# A nanobody against the helix and loops of an IS110 transposase

A tryptophan on a short helix, with a phenylalanine one turn along, is the landmark of this site on an IS110 family transposase from Lentzea sp. BCCO 10_0798. The binder is a nanobody of 114 residues. Every structure and binding outcome here is a computational estimate, and none has been measured.

Target sequence, possibly one domain of the protein: MPDPHPPAHIQVYGGVDTHTDTHHAAALDHLGQILGDAEFPATPDGCAQLLGWLTGFGPVTAVGVEGTGSYGKQLATLLRHNNLTVR

Starting binder: DVQLQESGGGLVQAGGSLRLSCAASGSSISDYVVGWWRQAPGKEREFVARITRSGNPALADSVKGRFTISIDSAENTLALQMNRLKPEDTAVYYCFAVSSGKYWGQGTQVTVSS

Modelled complex:
Amino acid sequence: MPDPHPPAHIQVYGGVDTHTDTHHAAALDHLGQILGDAEFPATPDGCAQLLGWLTGFGPVTAVGVEGTGSYGKQLATLLRHNNLTVR
Amino acid sequence: DVQLQESGGGLVQAGGSLRLSCAASGSSISDYVVGWWRQAPGKEREFVARITRSGNPALADSVKGRFTISIDSAENTLALQMNRLKPEDTAVYYCFAVSSGKYWGQGTQVTVSS
Repeated sequence: MPDPHPPAHIQVYGGVDTHTDTHHAAALDHLGQILGDAEFPATPDGCAQLLGWLTGFGPVTAVGVEGTGSYGKQLATLLRHNNLTVR
Repeated sequence: DVQLQESGGGLVQAGGSLRLSCAASGSSISDYVVGWWRQAPGKEREFVARITRSGNPALADSVKGRFTISIDSAENTLALQMNRLKPEDTAVYYCFAVSSGKYWGQGTQVTVSS
């Protein structure tokens, strides 16, 4: 049977600082070390690019989203729609 | 931008070995977190392994101890050595590279017969 839960050492955590025009995202490993960071436009396409980018590092366990602009809400909705935990 | 091309897939009996290779062009592979995902028919894409820019590997528990991920910076290639293959390892294997953007290869089929 496949393992339904990724082990801790491969898990990816996201942190997103949302602003009116841009989202700054960081991808972290289980020890909190930075795997990468990038900026994306605060648009529907930019949010989709951010999601694809973040999940490219490995299985995403949780994403912290800071800020409350309209695209921050859109980002959180997109992440939850894709079964990611948003905090 | 980086372009990625996988090779080395094929048909192998259970217990056998294969070595997958991923040639990168357009950029240095050392500028990316690189690795492998796989997708079996009718299943979601599954993480296999990554290696960070500092050289730290992480492998899924289902392959740990059997698979090894490595980079040859001089040849600008990523490799996945797959030993003691099982039928459940049957999948299309995709090379990936991530930095500010995400890039995938086209995939190479690995089929493990029992």

Numbering runs sequentially along each chain, with no antibody scheme. The nanobody's CDR3 loop meets the target helix bearing W53 and F57, while CDR2 faces target H9, I10 and L35. Binder V33, in CDR1, lies against target L35 and F57, and framework residues W37 and F47 cover the helix's end. Each round mutates the best design so far, initially the starting binder.

## CDR2 and the target's N-terminal loop

Round 1 makes two changes to the binder: T52I and L59I. T52 grazes target L35, and the backbone of L59 hydrogen-bonds to target H9. The predicted outcome is a large decline in binding. The variant cannot be placed reliably, so its contacts are unknown. Isoleucine branches close to the backbone and might disturb the bond to H9, though either mutation could be responsible.

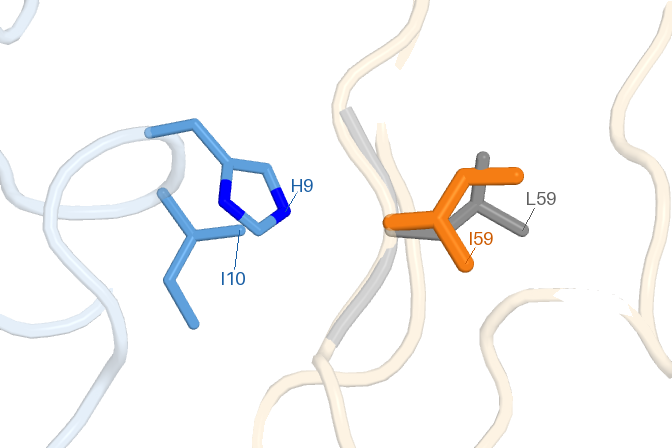
Binder L59I near target H9 and I10, overlaid on the earlier pose, with the old side chain gray, the new one orange and target residues blue. Each close-up shows one of several predicted models, with close polar atoms joined by dashes; the text counts only contacts that most of the models share.

Let's talk about round 2, R50Q with N56Y. Binder R50 hydrogen-bonds to the backbone of target H9, I10 and F57 and rests against I10 and L35, while N56 skims target Q33. The pair is predicted to hurt binding badly, and no dependable pose emerges. Arginine's long arm ends in a group that can donate hydrogen bonds to several backbone oxygens at once, which the shorter, neutral glutamine probably cannot match.

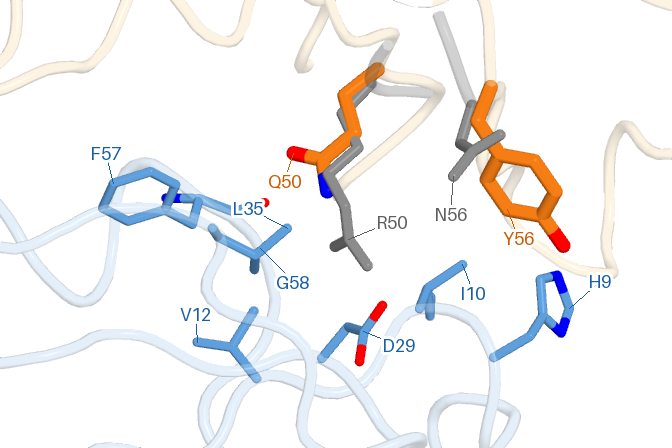
R50Q and N56Y overlaid on the earlier pose, near target H9, I10, D29, L35 and F57.

Round 3 combines R50A and L59Y, replacing binder residues that both hydrogen-bond to target H9. In this variant, the computed bond with the target is far weaker than in the best design so far, and the pose is uncertain. Alanine lacks both arginine's polar tip and its greasy stem, a plausible cause, although tyrosine's bulk may contribute.

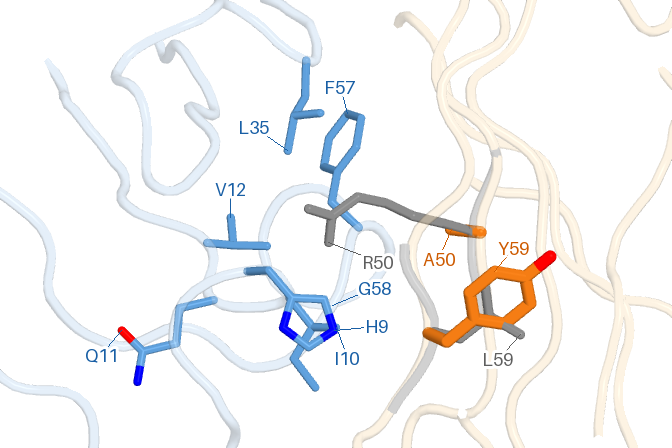
R50A and L59Y overlaid on the earlier pose, near target H9, I10, L35 and F57.

## The face around target L35 and F57

Round 4 tries V33L and S99N. Binder V33 nestles against target L35 and F57, and the backbone of S99 hydrogen-bonds to target W53. Of the two designs, the better predicted binder is by far the existing one. The variant has no trustworthy placement. Both side chains grow, so crowding is a reasonable guess.

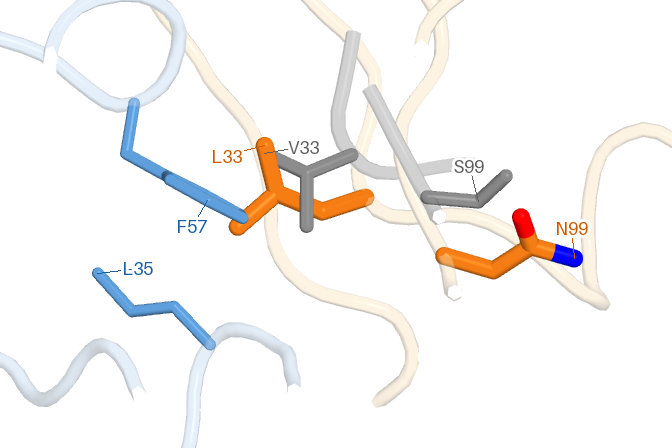
V33L and S99N beside target L35 and F57.

Round 5 changes the binder by R50V and G101L. R50 links the target's N-terminal loop to the end of its helix, and G101 brushes target W53. Predicted binding declines steeply, with no settled pose. Valine's side chain can offer hydrophobic contact but no hydrogen bonds, and leucine may also restrict CDR3 where glycine leaves it free.

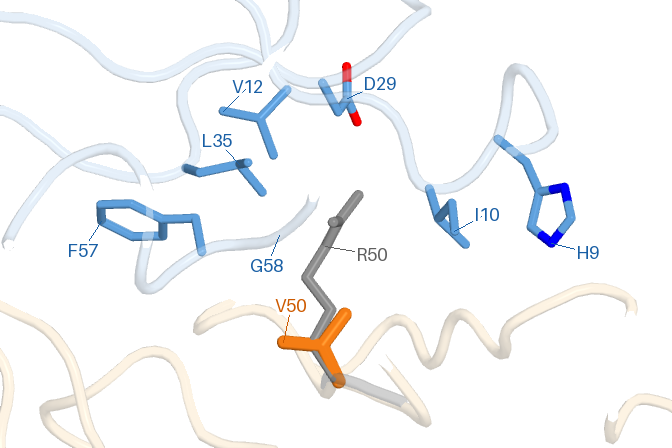
R50V overlaid on the earlier pose, near target H9, I10, L35 and F57.

Consider round 6, R50F with F96W. Binder R50 reaches the backbone of target H9, I10 and F57, while F96 just meets target G56. The pair is expected to hurt binding greatly, and the complex cannot be modelled with confidence. Phenylalanine is large but donates no side-chain hydrogen bonds, suggesting that bulk cannot replace arginine, though the bigger ring at 96 clouds the comparison.

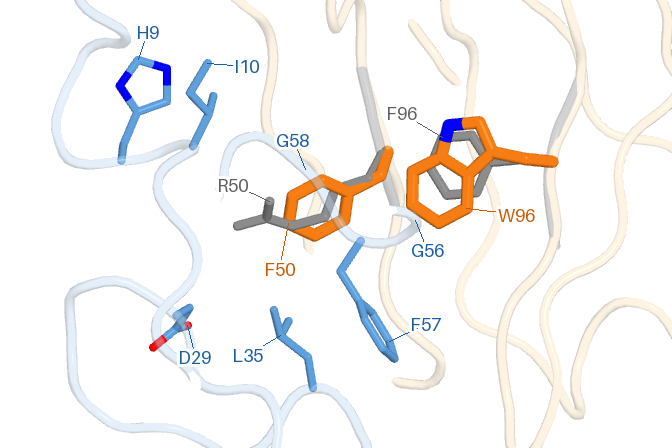
R50F and F96W overlaid on the earlier pose, near target I10, L35, G56 and F57.

Round 7 brings A58G and S99T. Binder A58 lightly contacts target H9 and I10, and S99 bonds through its backbone to target W53. The variant's predicted binding is much weaker than that of the best design so far, and its placement is unresolved. Glycine could loosen CDR2, or threonine's branch could distort CDR3, but no contacts are available to decide.

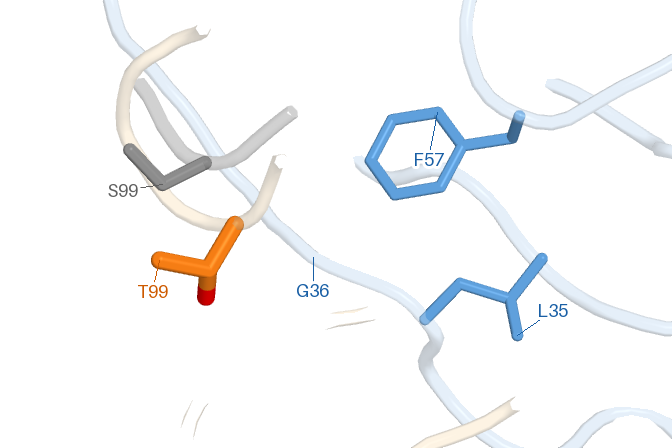
S99T beside target L35, G36 and F57.

Round 8 pairs V33M with N56K. Binder V33 sits against target L35 and F57, and N56 is at the fringe of target Q33. Between the variant and the best design so far, the prediction strongly favors the latter, leaving the variant without a credible pose. As with leucine earlier, a longer side chain at 33 may not fit, although neither was tried alone.

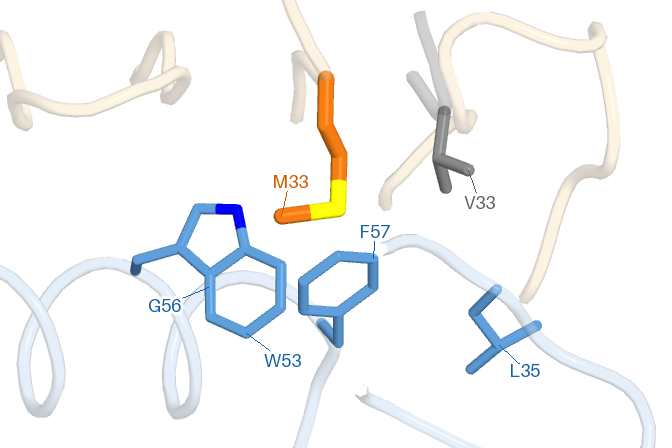
V33M beside target L35, W53, G56 and F57.

## Both flanks of the site

In round 9 the binder receives L59W and F96W. L59 makes its backbone bond to target H9, and F96 grazes target G56. The computed outcome is a decline, plain but smaller than the earlier ones, again without a reliable pose. Tryptophan may be too bulky at either position, and the binder remains unchanged.

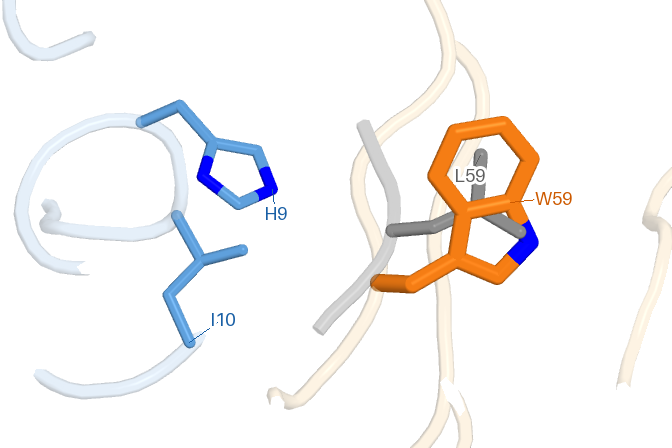
L59W beside target H9 and I10.

Let's look at round 10, V98S with K102P. Binder V98 lies against target W53, G56 and F57, while K102 touches target G52 and hydrogen-bonds to its backbone. The pair is predicted to help binding greatly, and it becomes the best design so far.

S98 keeps only the F57 contact, and P102 gives up G52 to rest on W53. Elsewhere, binder W37 gains packing against target G56, and binder F96 against target F57. The smaller serine may let these aromatic residues settle closer, while proline may stiffen CDR3 and offer its ring to the tryptophan. The credit belongs to the pair.

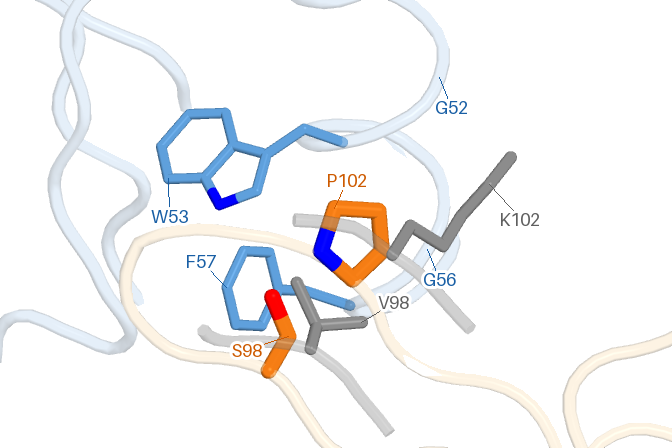
V98S and K102P beside target G52, W53, G56 and F57.

Round 11 adds S54R and L59P to this new design. Binder S54 has no lasting target contact, and L59 bonds through its backbone to target H9. Binding is predicted to be far weaker in the variant, which finds no convincing pose. Proline has no backbone NH and restricts the chain's shape, so it could well disrupt the bond to H9.

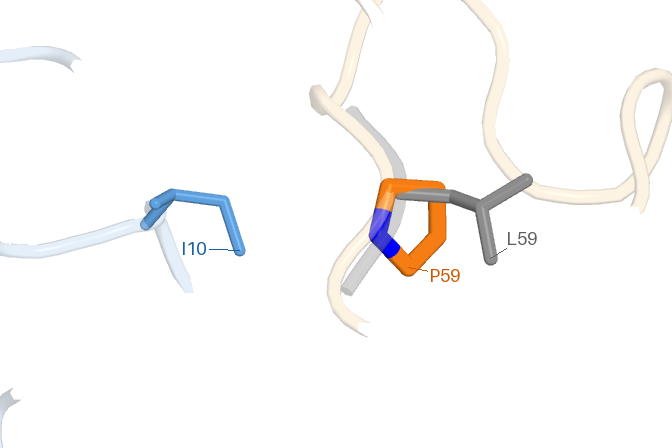
L59P beside target I10.

## The edge near target D29 and Q33

Round 12 tests T52D and N56I. Binder T52 skims target L35, and N56 now makes no consistent contact. Of the two designs, the better modelled binder is the one from round 10. D52 puts a negative charge close to target D29, while I56 stays out of steady contact. Repulsion between the aspartates is the likely cost.

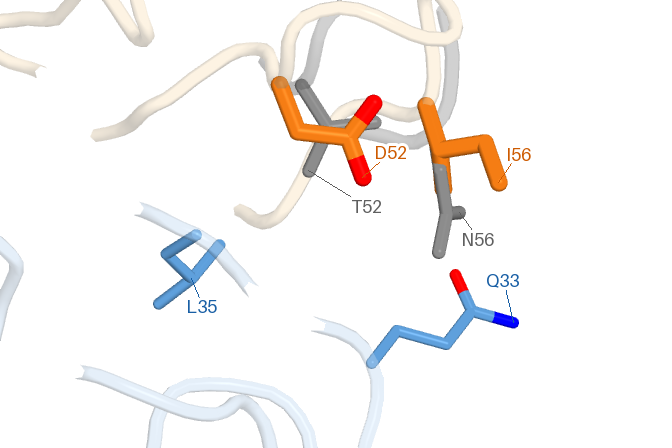
T52D and N56I beside target Q33 and L35.

Round 13 changes the binder by S54R and G101S. S54 has no steady partner, and G101 brushes target W53. The predicted outcome is an improvement, and both mutations are carried forward. R54 just reaches target Q33, and S101 remains in light touch with W53, contacts too faint to explain the gain. Since S54R is acceptable here, proline looks the likelier culprit in round 11.

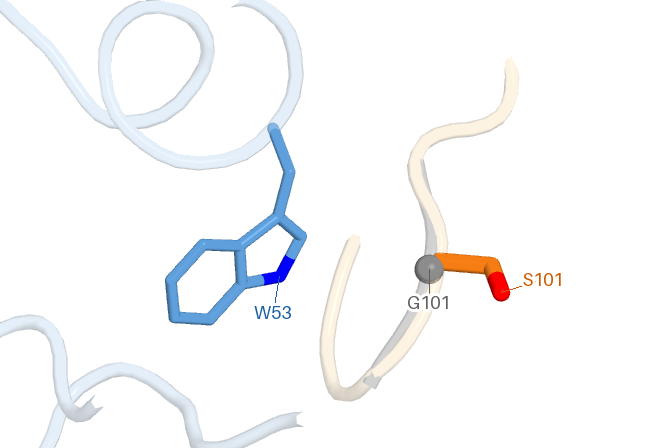
G101S beside target W53.

## CDR3 on the helix and CDR2 beside it

Take round 14, S98N with P102V. Binder S98 contacts target F57, and P102 leans on target W53. The pair leaves predicted binding about the same and is not kept. N98 retains F57 and hydrogen-bonds to W53, including its backbone, while V102 still rests on W53. Binder W104 gains contact with target G56, but binder F96 loses G56 and F57. The gains and losses appear to cancel.

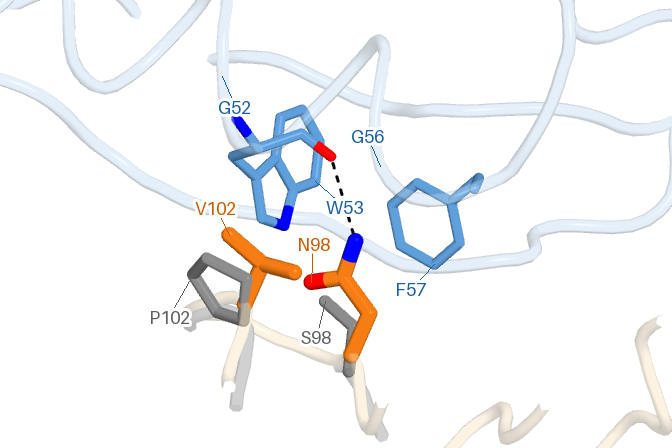
S98N and P102V beside target G52, W53, G56 and F57.

Round 15 introduces R50Y and S99Y. Binder R50 bonds to the backbone of target H9, I10 and F57, and S99 uses its own backbone to hold target W53. The variant is expected to bind far more weakly than the best design so far, and its pose is undetermined. A single hydroxyl is probably a poor substitute for arginine's tip, and a ring at 99 may crowd the loop.

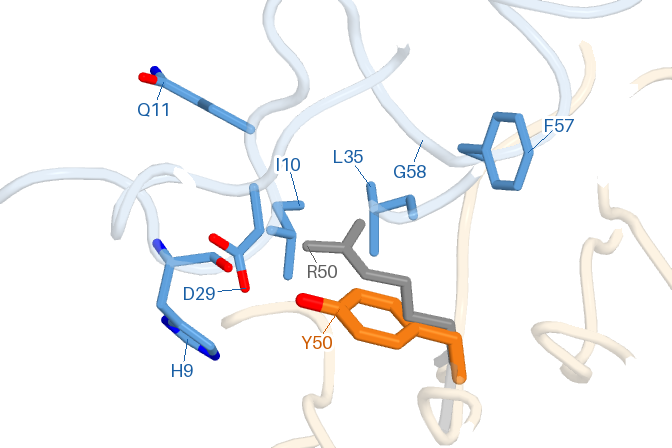
R50Y overlaid on the earlier pose, near target H9, I10, L35 and F57.

Round 16 combines R50P with S98V, replacing the binder's bridging arginine and the serine against target F57. Of the two designs, the current best is the better predicted binder by a wide margin. The variant cannot be positioned reliably. Valine at 98 is compatible with the starting pose, so suspicion falls mainly on proline, which removes arginine's hydrogen bonds and may strain the strand.

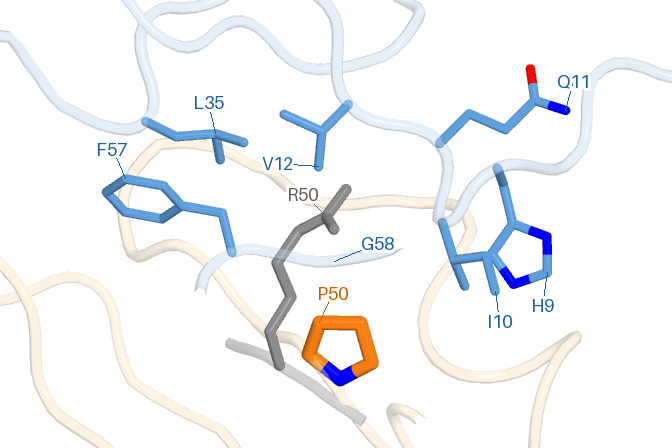
R50P overlaid on the earlier pose, near target H9, I10, L35 and F57.

Round 17 moves an arginine along the binder with R54S and N56R. Both old residues lightly touch target Q33. The computed outcome is essentially no change, so the round 13 design stays. S54 has no steady contact, while R56 forms a salt bridge with target D29 and a hydrogen bond to Q33. These may only make up for losing R54, or be worth little at an edge where water competes.

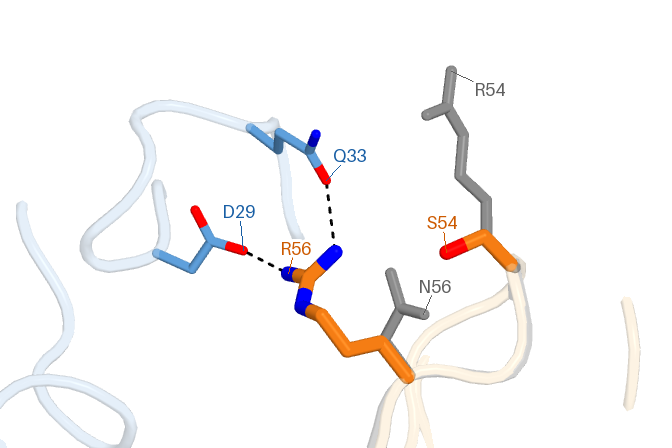
N56R and R54S beside target D29 and Q33.

Let's turn to round 18, S98D with S99D. Binder S98 lies against target F57, and the backbone of S99 bonds to target W53. The pair is predicted to hurt binding severely, and no secure pose is found. Adjacent negative charges would probably be costly to bury against this aromatic surface.

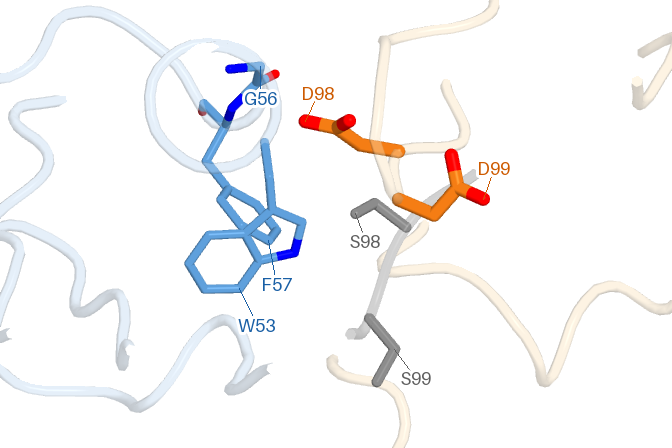
S98D and S99D beside target W53, G56 and F57.

## What the target wants from a binder

The best design overall is the one from round 13, carrying S54R, V98S, G101S and K102P. It is predicted to bind far better than the start, with a confidently modelled interface that also includes a hydrogen bond from binder S100 to the backbone of target D37.

Final binder: DVQLQESGGGLVQAGGSLRLSCAASGSSISDYVVGWWRQAPGKEREFVARITRRGNPALADSVKGRFTISIDSAENTLALQMNRLKPEDTAVYYCFASSSSPYWGQGTQVTVSS

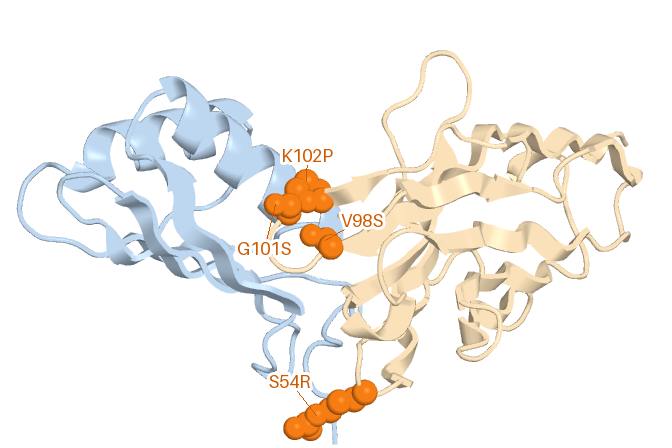
The final complex, with the target pale blue, the binder pale orange and side chains that differ from the start as orange spheres.

The predictions favor a binder that satisfies the target's exposed backbone and fits closely over its hydrophobic side chains. Binder R50 does both, bonding to target H9, I10 and F57 while covering I10 and L35. Every variant replacing it fares far worse, though each carries a second mutation. Binder R53 and L59 add hydrogen bonds to target L35 and H9, and the predictions favor keeping leucine at 59.

Around the helix, they favor the binder's aromatic W37, F47 and F96, which together cover target G56 through P59, with a compact valine at 33 and serine at 99. Position 98 appears to suit a small, neutral polar residue, paired with proline or valine at 102 against target W53.

The edge near target D29 and Q33 accepts arginine at binder position 54 or 56. The predictions argue against an acidic residue at 52, paired acids at 98 and 99, and larger side chains at 33, 96 or 99, with the caution that all were tried alongside another change.